# Interface replacements in a nanobody against a flavin reductase-like protein

The target is a flavin reductase-like domain-containing protein.

Target sequence: MNAERFRDVMASFPSGVVVLTAFGHDSQPRGLTVSAFCAVSLEPPLALACIDKTSNTLPAVEHTGGFTANILAAGREQLARRMATKVTDKFDSIRWRRPNSPIGGPILEEDAAAYAVCTLRDTIEAGDHWVLVGLVTEGDHREGVAPMIFSRRGYHGLND

Starting nanobody, numbered sequentially rather than by an antibody scheme: QVQLVESGGGLVQAGGSLRLSCAASGYISNTLEDGWFRQAPGKEREGVAAMVSRNGNALYADSVKGRFTISRDKGKNTVYLQMDSLKPEDTATYYCAALSLDENKRAFNHWGQGTQVTVSS

In silico complex, binder last:
């Protein structure tokens, strides 16, 4: 299957939009937008995310042994696009806080509909990505806040 | 089942040092992380230091970086926090914690009872 056909198939599957975050060696925040995120297990509480091998966020995840998955609220399209780039000032204009543990990355207080702070349990090399399996140690959601949807190569609200 | 016990707390003058120890009373399989947390009166518990089992890296809160060192005894189930250049704002109850998976792959957060550290000016 060629890459264009593969993208067309996957674009038919709606997903949430997640910003994975972690702190680098310099204690500075790193983040990357992903759409490959799902629940894996209830007992123990596991989730997975897939991260591009070339991401500047991957070394931070490896260094700290963890990450935060920020499930974006609706209306944050510009943030999602910005976090998908490799610009160095991604966090300058957004509010965030540290998790209770030193391991997780920034929690995006105002922009996330929900978050999960994860300790890495496993990593699996898969083509041009790593599958990160995280044990969820902290998390919350914001009642009444609609999530952002990624579908058909675009960002949407729930009613779009 | 597994109990964590802190020791080494006490009263110390500003600029002084203390070494906290955290001993486990039994076998802890498949530890993912060890850590130290602290709670001052009227404040929320905050993470101070963590040791990541998969790579051996130590992580620190900004307020203690360069002054505190987490370490683990290689032959024993003991985790340490070396606290140097202590300040009055370091006054708190210090707790050790471990995140582990048991033989049935269930996750457990283990906490100690806490040890008091008081830094006088």
């Amino acid at each position: 299957m060629n890459a264009e056909r593969f993208r067309d198939v996957m674009a038919s599957f709606p997903s949430g939009v997640v910003v994975l975050t972690a702190f680098g060696h310099d204690s500075q925040p790193r983040g990357l937008t992903v759409s490959a995120f799902c629940a894996v297990s209830l007992e123990p509480p596991l989730a997975l995310a897939c991260i591009d091998k070339t991401s500047n966020t991957l070394p931070a995840v490896e260094h700290t042994g963890g990450f935060t998955a920020n499930i974006l609220a609706a209306g944050r399209e510009q943030l999602a696009r910005r976090m998908a780039t490799k610009v160095t000032d991604k966090f300058d204009s957004i509010r965030w806080r540290r998790p209770n543990s030193p391991i997780g990355g920034p929690i995006l207080e105002e922009d996330a509909a929900a978050y999960a702070v994860c300790t890495l349990r496993d990593t699996i090399e898969a083509g041009d990505h790593w599958v990160l399996v995280g044990l969820v140690t902290e998390g919350d959601h914001r009642e009444g806040v609609a999530p952002m949807i990624f579908s058909r190569r675009g960002y949407h609200g729930l009613n779009d | 089942q597994v109990q964590l016990v802190e020791s080494g707390g006490g009263l110390v003058q500003a600029g002084g040092s203390l070494r906290l120890s955290c001993a486990a009373s039994g076998y802890i399989s498949n530890t993912l992380e060890d850590g130290w947390f602290r709670q001052a009166p009227g404040k929320e518990r905050e993470g101070v230091a963590a040791m990541v089992s998969r790579n051996g890296n130590a992580l620190y809160a900004d307020s203690v970086k360069g002054r505190f060192t987490i370490s683990r005894d290689k032959g024993k189930n003991t985790v340490y926090l070396q606290m140097d250049s202590l300040k009055p704002e370091d006054t708190a109850t210090y707790y050790c914690a471990a995140l582990s998976l048991d033989e049935n792959k269930r996750a457990f957060n283990h906490w100690g009872q806490g040890t008091q550290v008081t830094v006088s000016s």

All structures and binding changes here come from computational predictions of each variant's interface, not from measurements.

## Round 1: A50G, L99F, L101G

Together, A50G, L99F and L101G are predicted to impair binding severely. In the starting baseline, binder Ala50 rests against target Pro102 and Ile103, Leu99 against target Thr119 and Leu135, and Leu101 against target Arg121. The variant has no reliable placement on the target. The glycines may remove useful nonpolar surface while the phenylalanine crowds its neighbors, but these effects cannot be separated. The baseline stays.

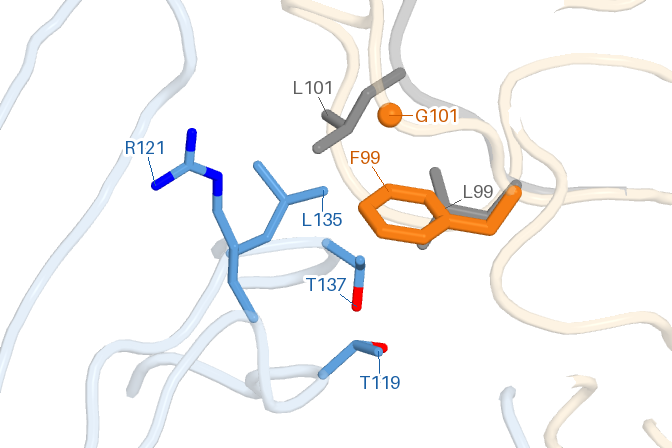
L99F and L101G overlaid on the baseline pose, with old side chains in gray, new ones in orange, and target Thr119, Arg121, Leu135 and Thr137 in blue. Each close-up shows one of several predicted models, with close polar atoms joined by dashes; the text goes by what most predictions agree on, which may be fewer bonds.

## Round 2: L32V, K105T

The L32V and K105T variant comes out far behind in the prediction and is dropped. Leu32 in CDR1 lies against target Thr119, whereas Lys105 in CDR3 only grazes target Pro44 and Arg121. Valine may be too short to reach the threonine, though the new complex is too uncertain to show this.

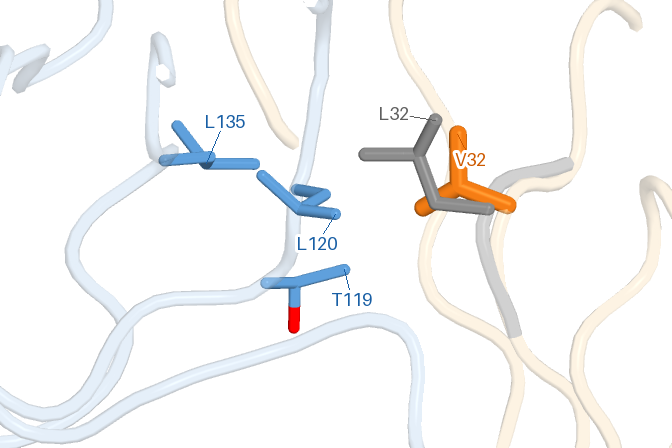
L32V overlaid on the baseline pose, near target Thr119, Leu120 and Leu135.

## Round 3: E33M, N57Y

With E33M and N57Y, predicted affinity decreases sharply, so neither is kept. Binder Glu33 contacts target Ile103, and binder Asn57 hydrogen-bonds to both the backbone and side chain of target His63. No dependable contacts emerge for the variant. A tyrosine is unlikely to reproduce the bonding geometry of a compact amide, which may contribute to the loss.

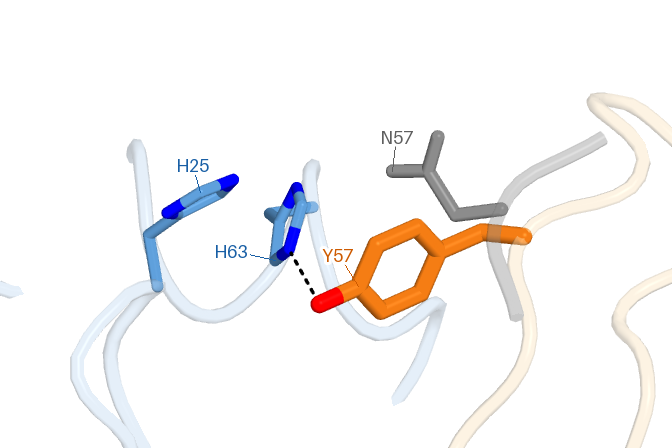
N57Y with target His25 and His63.

## Round 4: L32Q, E33A, R54N

Combining L32Q, E33A and R54N is predicted to be strongly deleterious, and the baseline stands. The original binder residues touch target Thr119, Ile103 and Leu120, respectively. Glutamine makes the first position polar and the other replacements shorten their side chains, so lost nonpolar contact is a plausible cause. The variant's pose is too doubtful to confirm it.

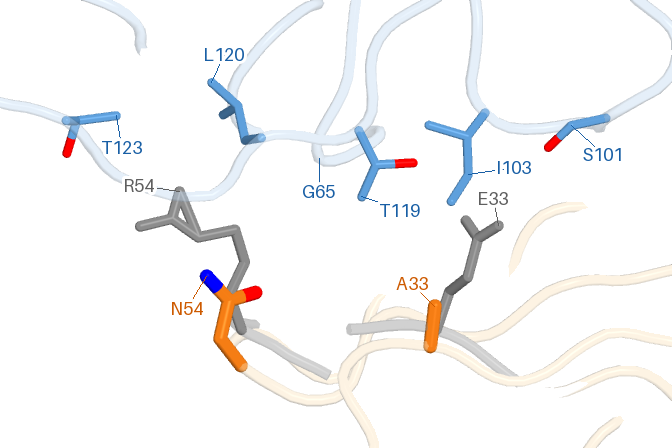
R54N and E33A superimposed on the baseline pose, with target residues including Ile103, Thr119, Leu120 and Thr123.

## Round 5: E33W, V52A, N55E

A nanobody carrying E33W, V52A and N55E is predicted to bind much worse and is set aside. In the baseline, binder Glu33 and Val52 share target Ile103, Val52 also meets target Thr64, and binder Asn55 hydrogen-bonds to the backbone of target Glu62 and His63. Alanine offers less surface than valine, and glutamate lacks asparagine's hydrogen-bond donor. Either could matter, as could tryptophan's bulk, but there is no trustworthy arrangement to inspect.

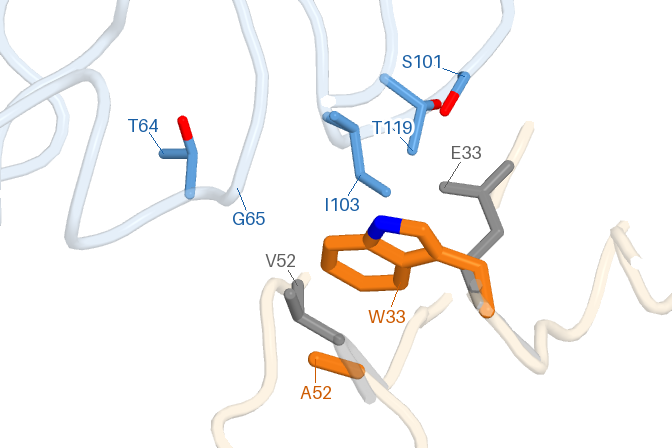
E33W and V52A placed on the baseline pose, with target residues including Thr64, Gly65 and Ile103.

## Round 6: N57V, L59S

N57V with L59S is predicted to impair binding heavily, leaving the baseline unchanged. Valine cannot form the side-chain hydrogen bonds that binder Asn57 makes to target His63. Serine is small and polar where binder Leu59 spans target Thr64, Pro102 and Ile103. Weakening two CDR2 contacts at once may explain why the variant finds no convincing position.

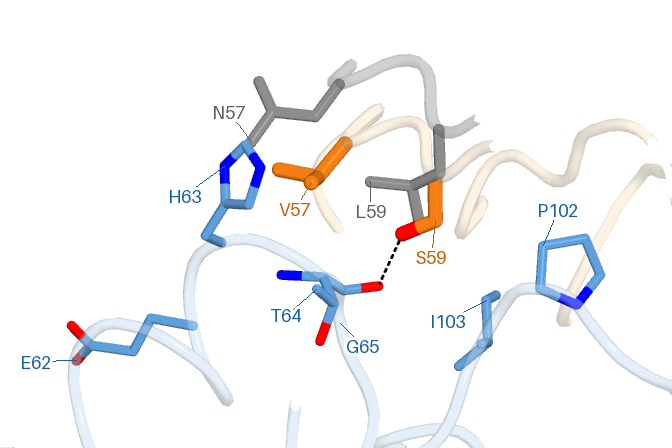
L59S and N57V with target residues including His63, Thr64, Pro102 and Ile103.

## Round 7: V52L, A107V

Predicted affinity decreases steeply for V52L plus A107V, and the pair is discarded. Binder Val52 sits against target Thr64 and Ile103, and binder Ala107 against target Leu135. Both replacements stay hydrophobic but add bulk, suggesting that at least one site has little spare room. The new contacts cannot be assigned reliably.

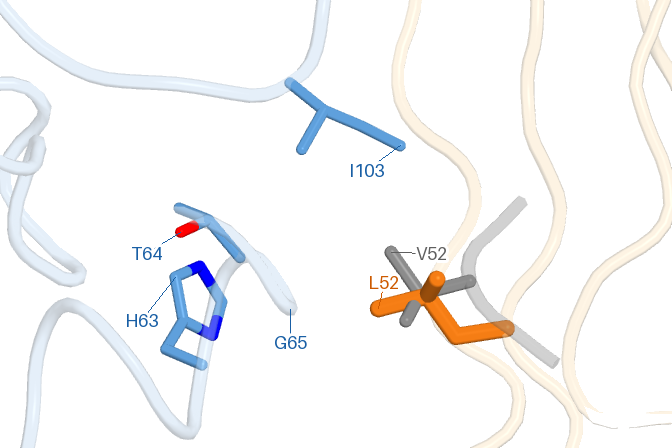
V52L with target His63, Thr64, Gly65 and Ile103.

## Round 8: V52L, L59G, A107G

The combination of V52L, L59G and A107G comes out behind in the prediction and is not adopted. The glycines remove the side chain that binder Leu59 lays across target Thr64, Pro102 and Ile103, and the methyl group that binder Ala107 presents to target Leu135. The pose is again unresolved. V52L appears in both this round and the previous one, but never alone, so its own cost is unknown.

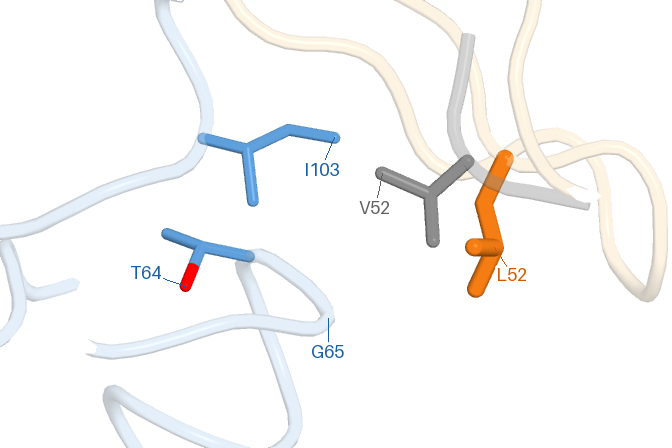
V52L overlaid on the baseline pose, beside target Thr64, Gly65 and Ile103.

## Round 9: L32Q, L59G, L101Y

L32Q, L59G and L101Y are jointly predicted to be highly deleterious, and the baseline holds. The three binder leucines reach different parts of the target: Thr119 for the first, Thr64, Pro102 and Ile103 for the second, and Arg121 for the third. Making one polar, one minimal and one aromatic probably disturbs packing across the site, although no credible complex shows how.

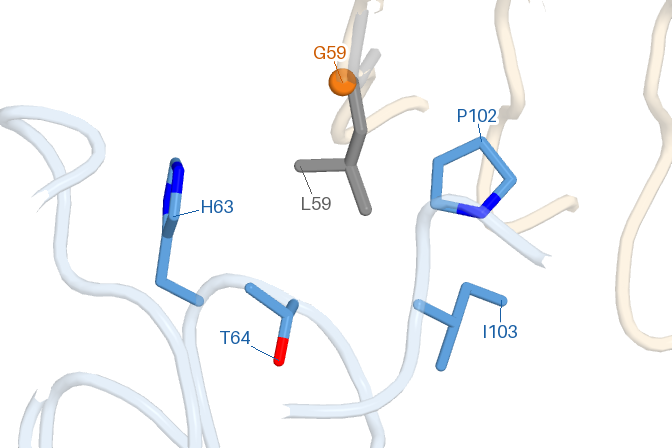
L59G superimposed on the baseline pose, with target His63, Thr64, Pro102 and Ile103.

## Round 10: L59F, K105W

With L59F and K105W, the nanobody is predicted to bind far worse, so both are left out. Phenylalanine may not fit where binder Leu59 meets target Thr64, Pro102 and Ile103. Tryptophan adds a large ring where binder Lys105 only brushes target Pro44 and Arg121. The variant's placement is uncertain, and either ring could be responsible.

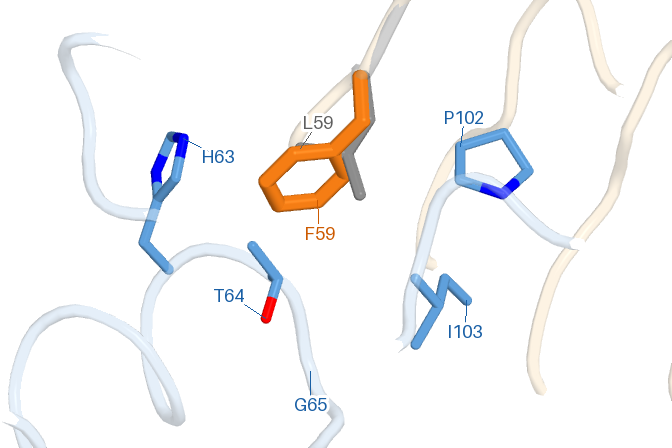
L59F placed on the baseline pose, among target His63, Thr64, Gly65, Pro102 and Ile103.

## Round 11: E33Y

The single replacement E33Y is predicted to improve binding, and the variant becomes the baseline. Binder Tyr33 contacts target Ile103, as the glutamate does before it. Nearby, target Pro102 gains a contact with the binder's framework residue Phe37 and loses the one with binder Leu59.

An uncharged ring probably suits this nonpolar loop better than a carboxylate, which is costly to withdraw from water. Methionine, alanine and tryptophan at this position appear only alongside other replacements, so those rounds do not establish that tyrosine is the only option.

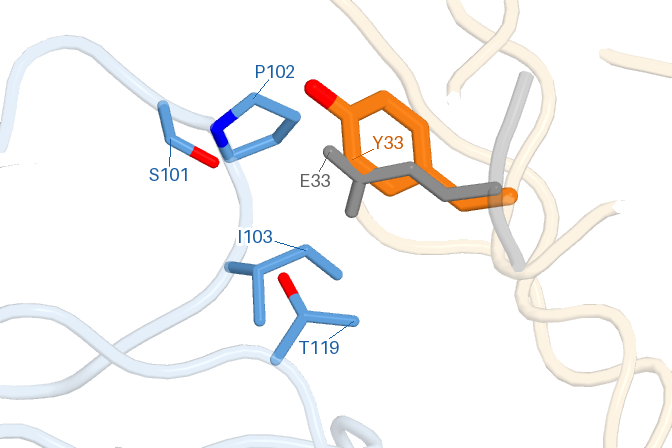
E33Y with target Ser101, Pro102, Ile103 and Thr119.

## Round 12: V52M, N55Q, L99F

Adding V52M, N55Q and L99F puts the design far behind in the prediction, and the E33Y baseline remains. There, binder Val52 touches target Thr64, Asn55 bonds to the backbone of target Glu62 and His63, and Leu99 covers target Thr119 and Leu135. Each replacement keeps the general chemistry but is longer or larger. With no reliable pose, a poorer fit can only be inferred.

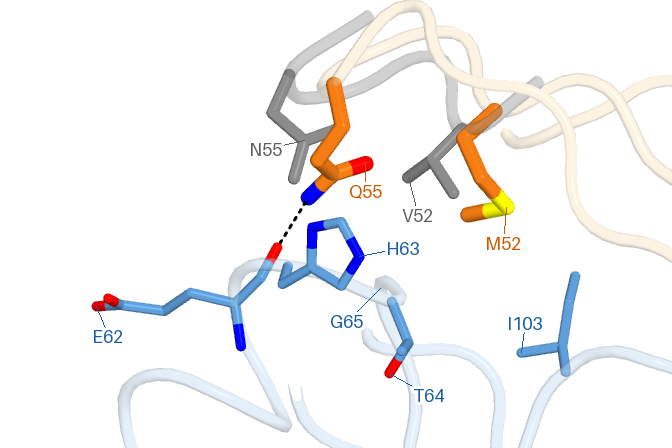
V52M and N55Q with target Glu62, His63, Thr64, Gly65 and Ile103.

## Round 13: L101I, K105N

L101I together with K105N is predicted to be beneficial, and both join the baseline. Binder Ile101 keeps the leucine's contact with target Arg121 and also reaches target Leu135. Binder Lys105 places a positive charge close to that same arginine, while the neutral Asn105 just skims target Glu43, Pro44 and Arg121. Elsewhere, binder Leu59 picks up target His63, and binder Leu99 picks up target Thr137.

Closer packing by isoleucine and relief of charge repulsion are both plausible, and this round cannot divide the credit.

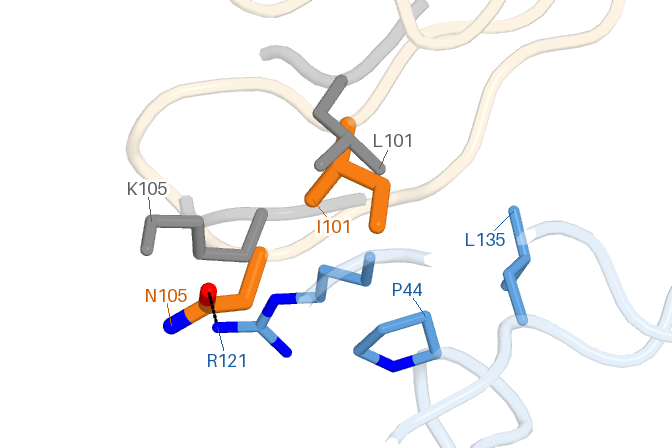
L101I and K105N with target Pro44, Arg121 and Leu135.

## Round 14: T31V, R106K, N109I

With T31V, R106K and N109I, predicted affinity increases, and all three are carried forward. Binder Arg106 makes only marginal contact with target Glu43, whereas Lys106 lies against it and forms a salt bridge. Binder Ile101 and Asn105 also settle against target Pro44. In exchange, the backbone hydrogen bond between binder Gly47 and target Asn100 disappears, as does the contact between binder Leu59 and target His63.

Since the charge is unchanged, lysine may simply have the better geometry for the glutamate. Binder positions 31 and 109 have no consistent target contact before or after, but an indirect effect on loop shape cannot be excluded.

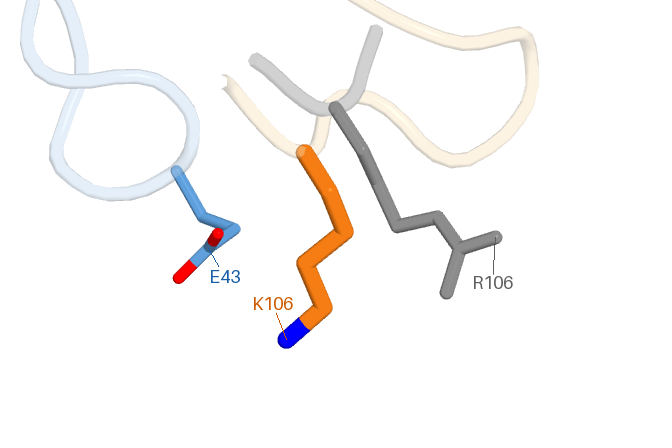
R106K with target Glu43.

## Round 15: A50Y, R54N, A107F

A50Y, R54N and A107F are predicted to impair binding greatly, and none is retained. Binder Ala50 and Ala107 already touch target Pro102 and Leu135, respectively, so aromatic rings may have nowhere to go. Binder Arg54 lies along target Leu120 and hydrogen-bonds to target Thr123, a reach that asparagine probably lacks. The modelled complex is too uncertain to distinguish these explanations.

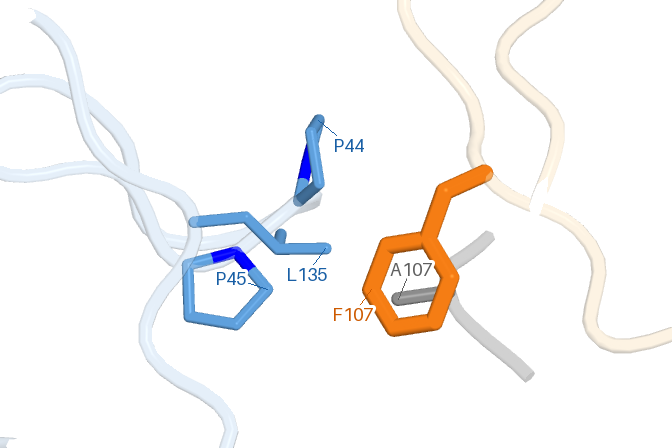
A107F with target Pro44, Pro45 and Leu135.

## The final design and what the predictions favor

The best design is the baseline from round 14, carrying T31V, E33Y, L101I, K105N, R106K and N109I. It is predicted to bind far better than the starting nanobody, and its interface is modelled with confidence.

Final sequence: QVQLVESGGGLVQAGGSLRLSCAASGYISNVLYDGWFRQAPGKEREGVAAMVSRNGNALYADSVKGRFTISRDKGKNTVYLQMDSLKPEDTATYYCAALSIDENNKAFIHWGQGTQVTVSS

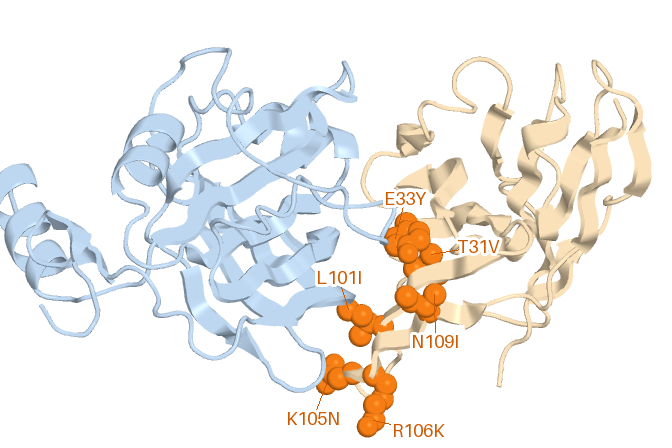
The whole final complex, with the target in pale blue, the binder in pale orange and side chains that differ from the start as orange spheres.

The predictions favor a largely nonpolar binding surface supported by a few polar contacts. Target Pro102 and Ile103 take an aromatic Tyr33, the only replacement tested alone, with binder Phe37 and Ala50 also meeting the proline. The target strands bearing Thr119, Arg121, Leu135 and Thr137 are covered by aliphatic side chains: binder Leu32, Leu99, Ile101 and a small Ala107. Binder Val52 and Leu59 do the same for target Thr64.

Among polar positions, the favored design keeps short amides at binder 55 and 57 for hydrogen bonds around target Glu62 and His63, a long Arg54 for target Leu120 and Thr123, and Lys65 for target Ser27. It has a neutral residue at binder 105 near target Arg121 and a lysine at 106 facing target Glu43.

The predictions argue against combinations that enlarge binder positions 50, 52, 99 or 107, trade the contacting leucines for glycine, polar or aromatic residues, or replace Arg54, Asn55 or Asn57. Because every predicted loss involves several replacements, these cautions are firmer for the combinations than for any single position.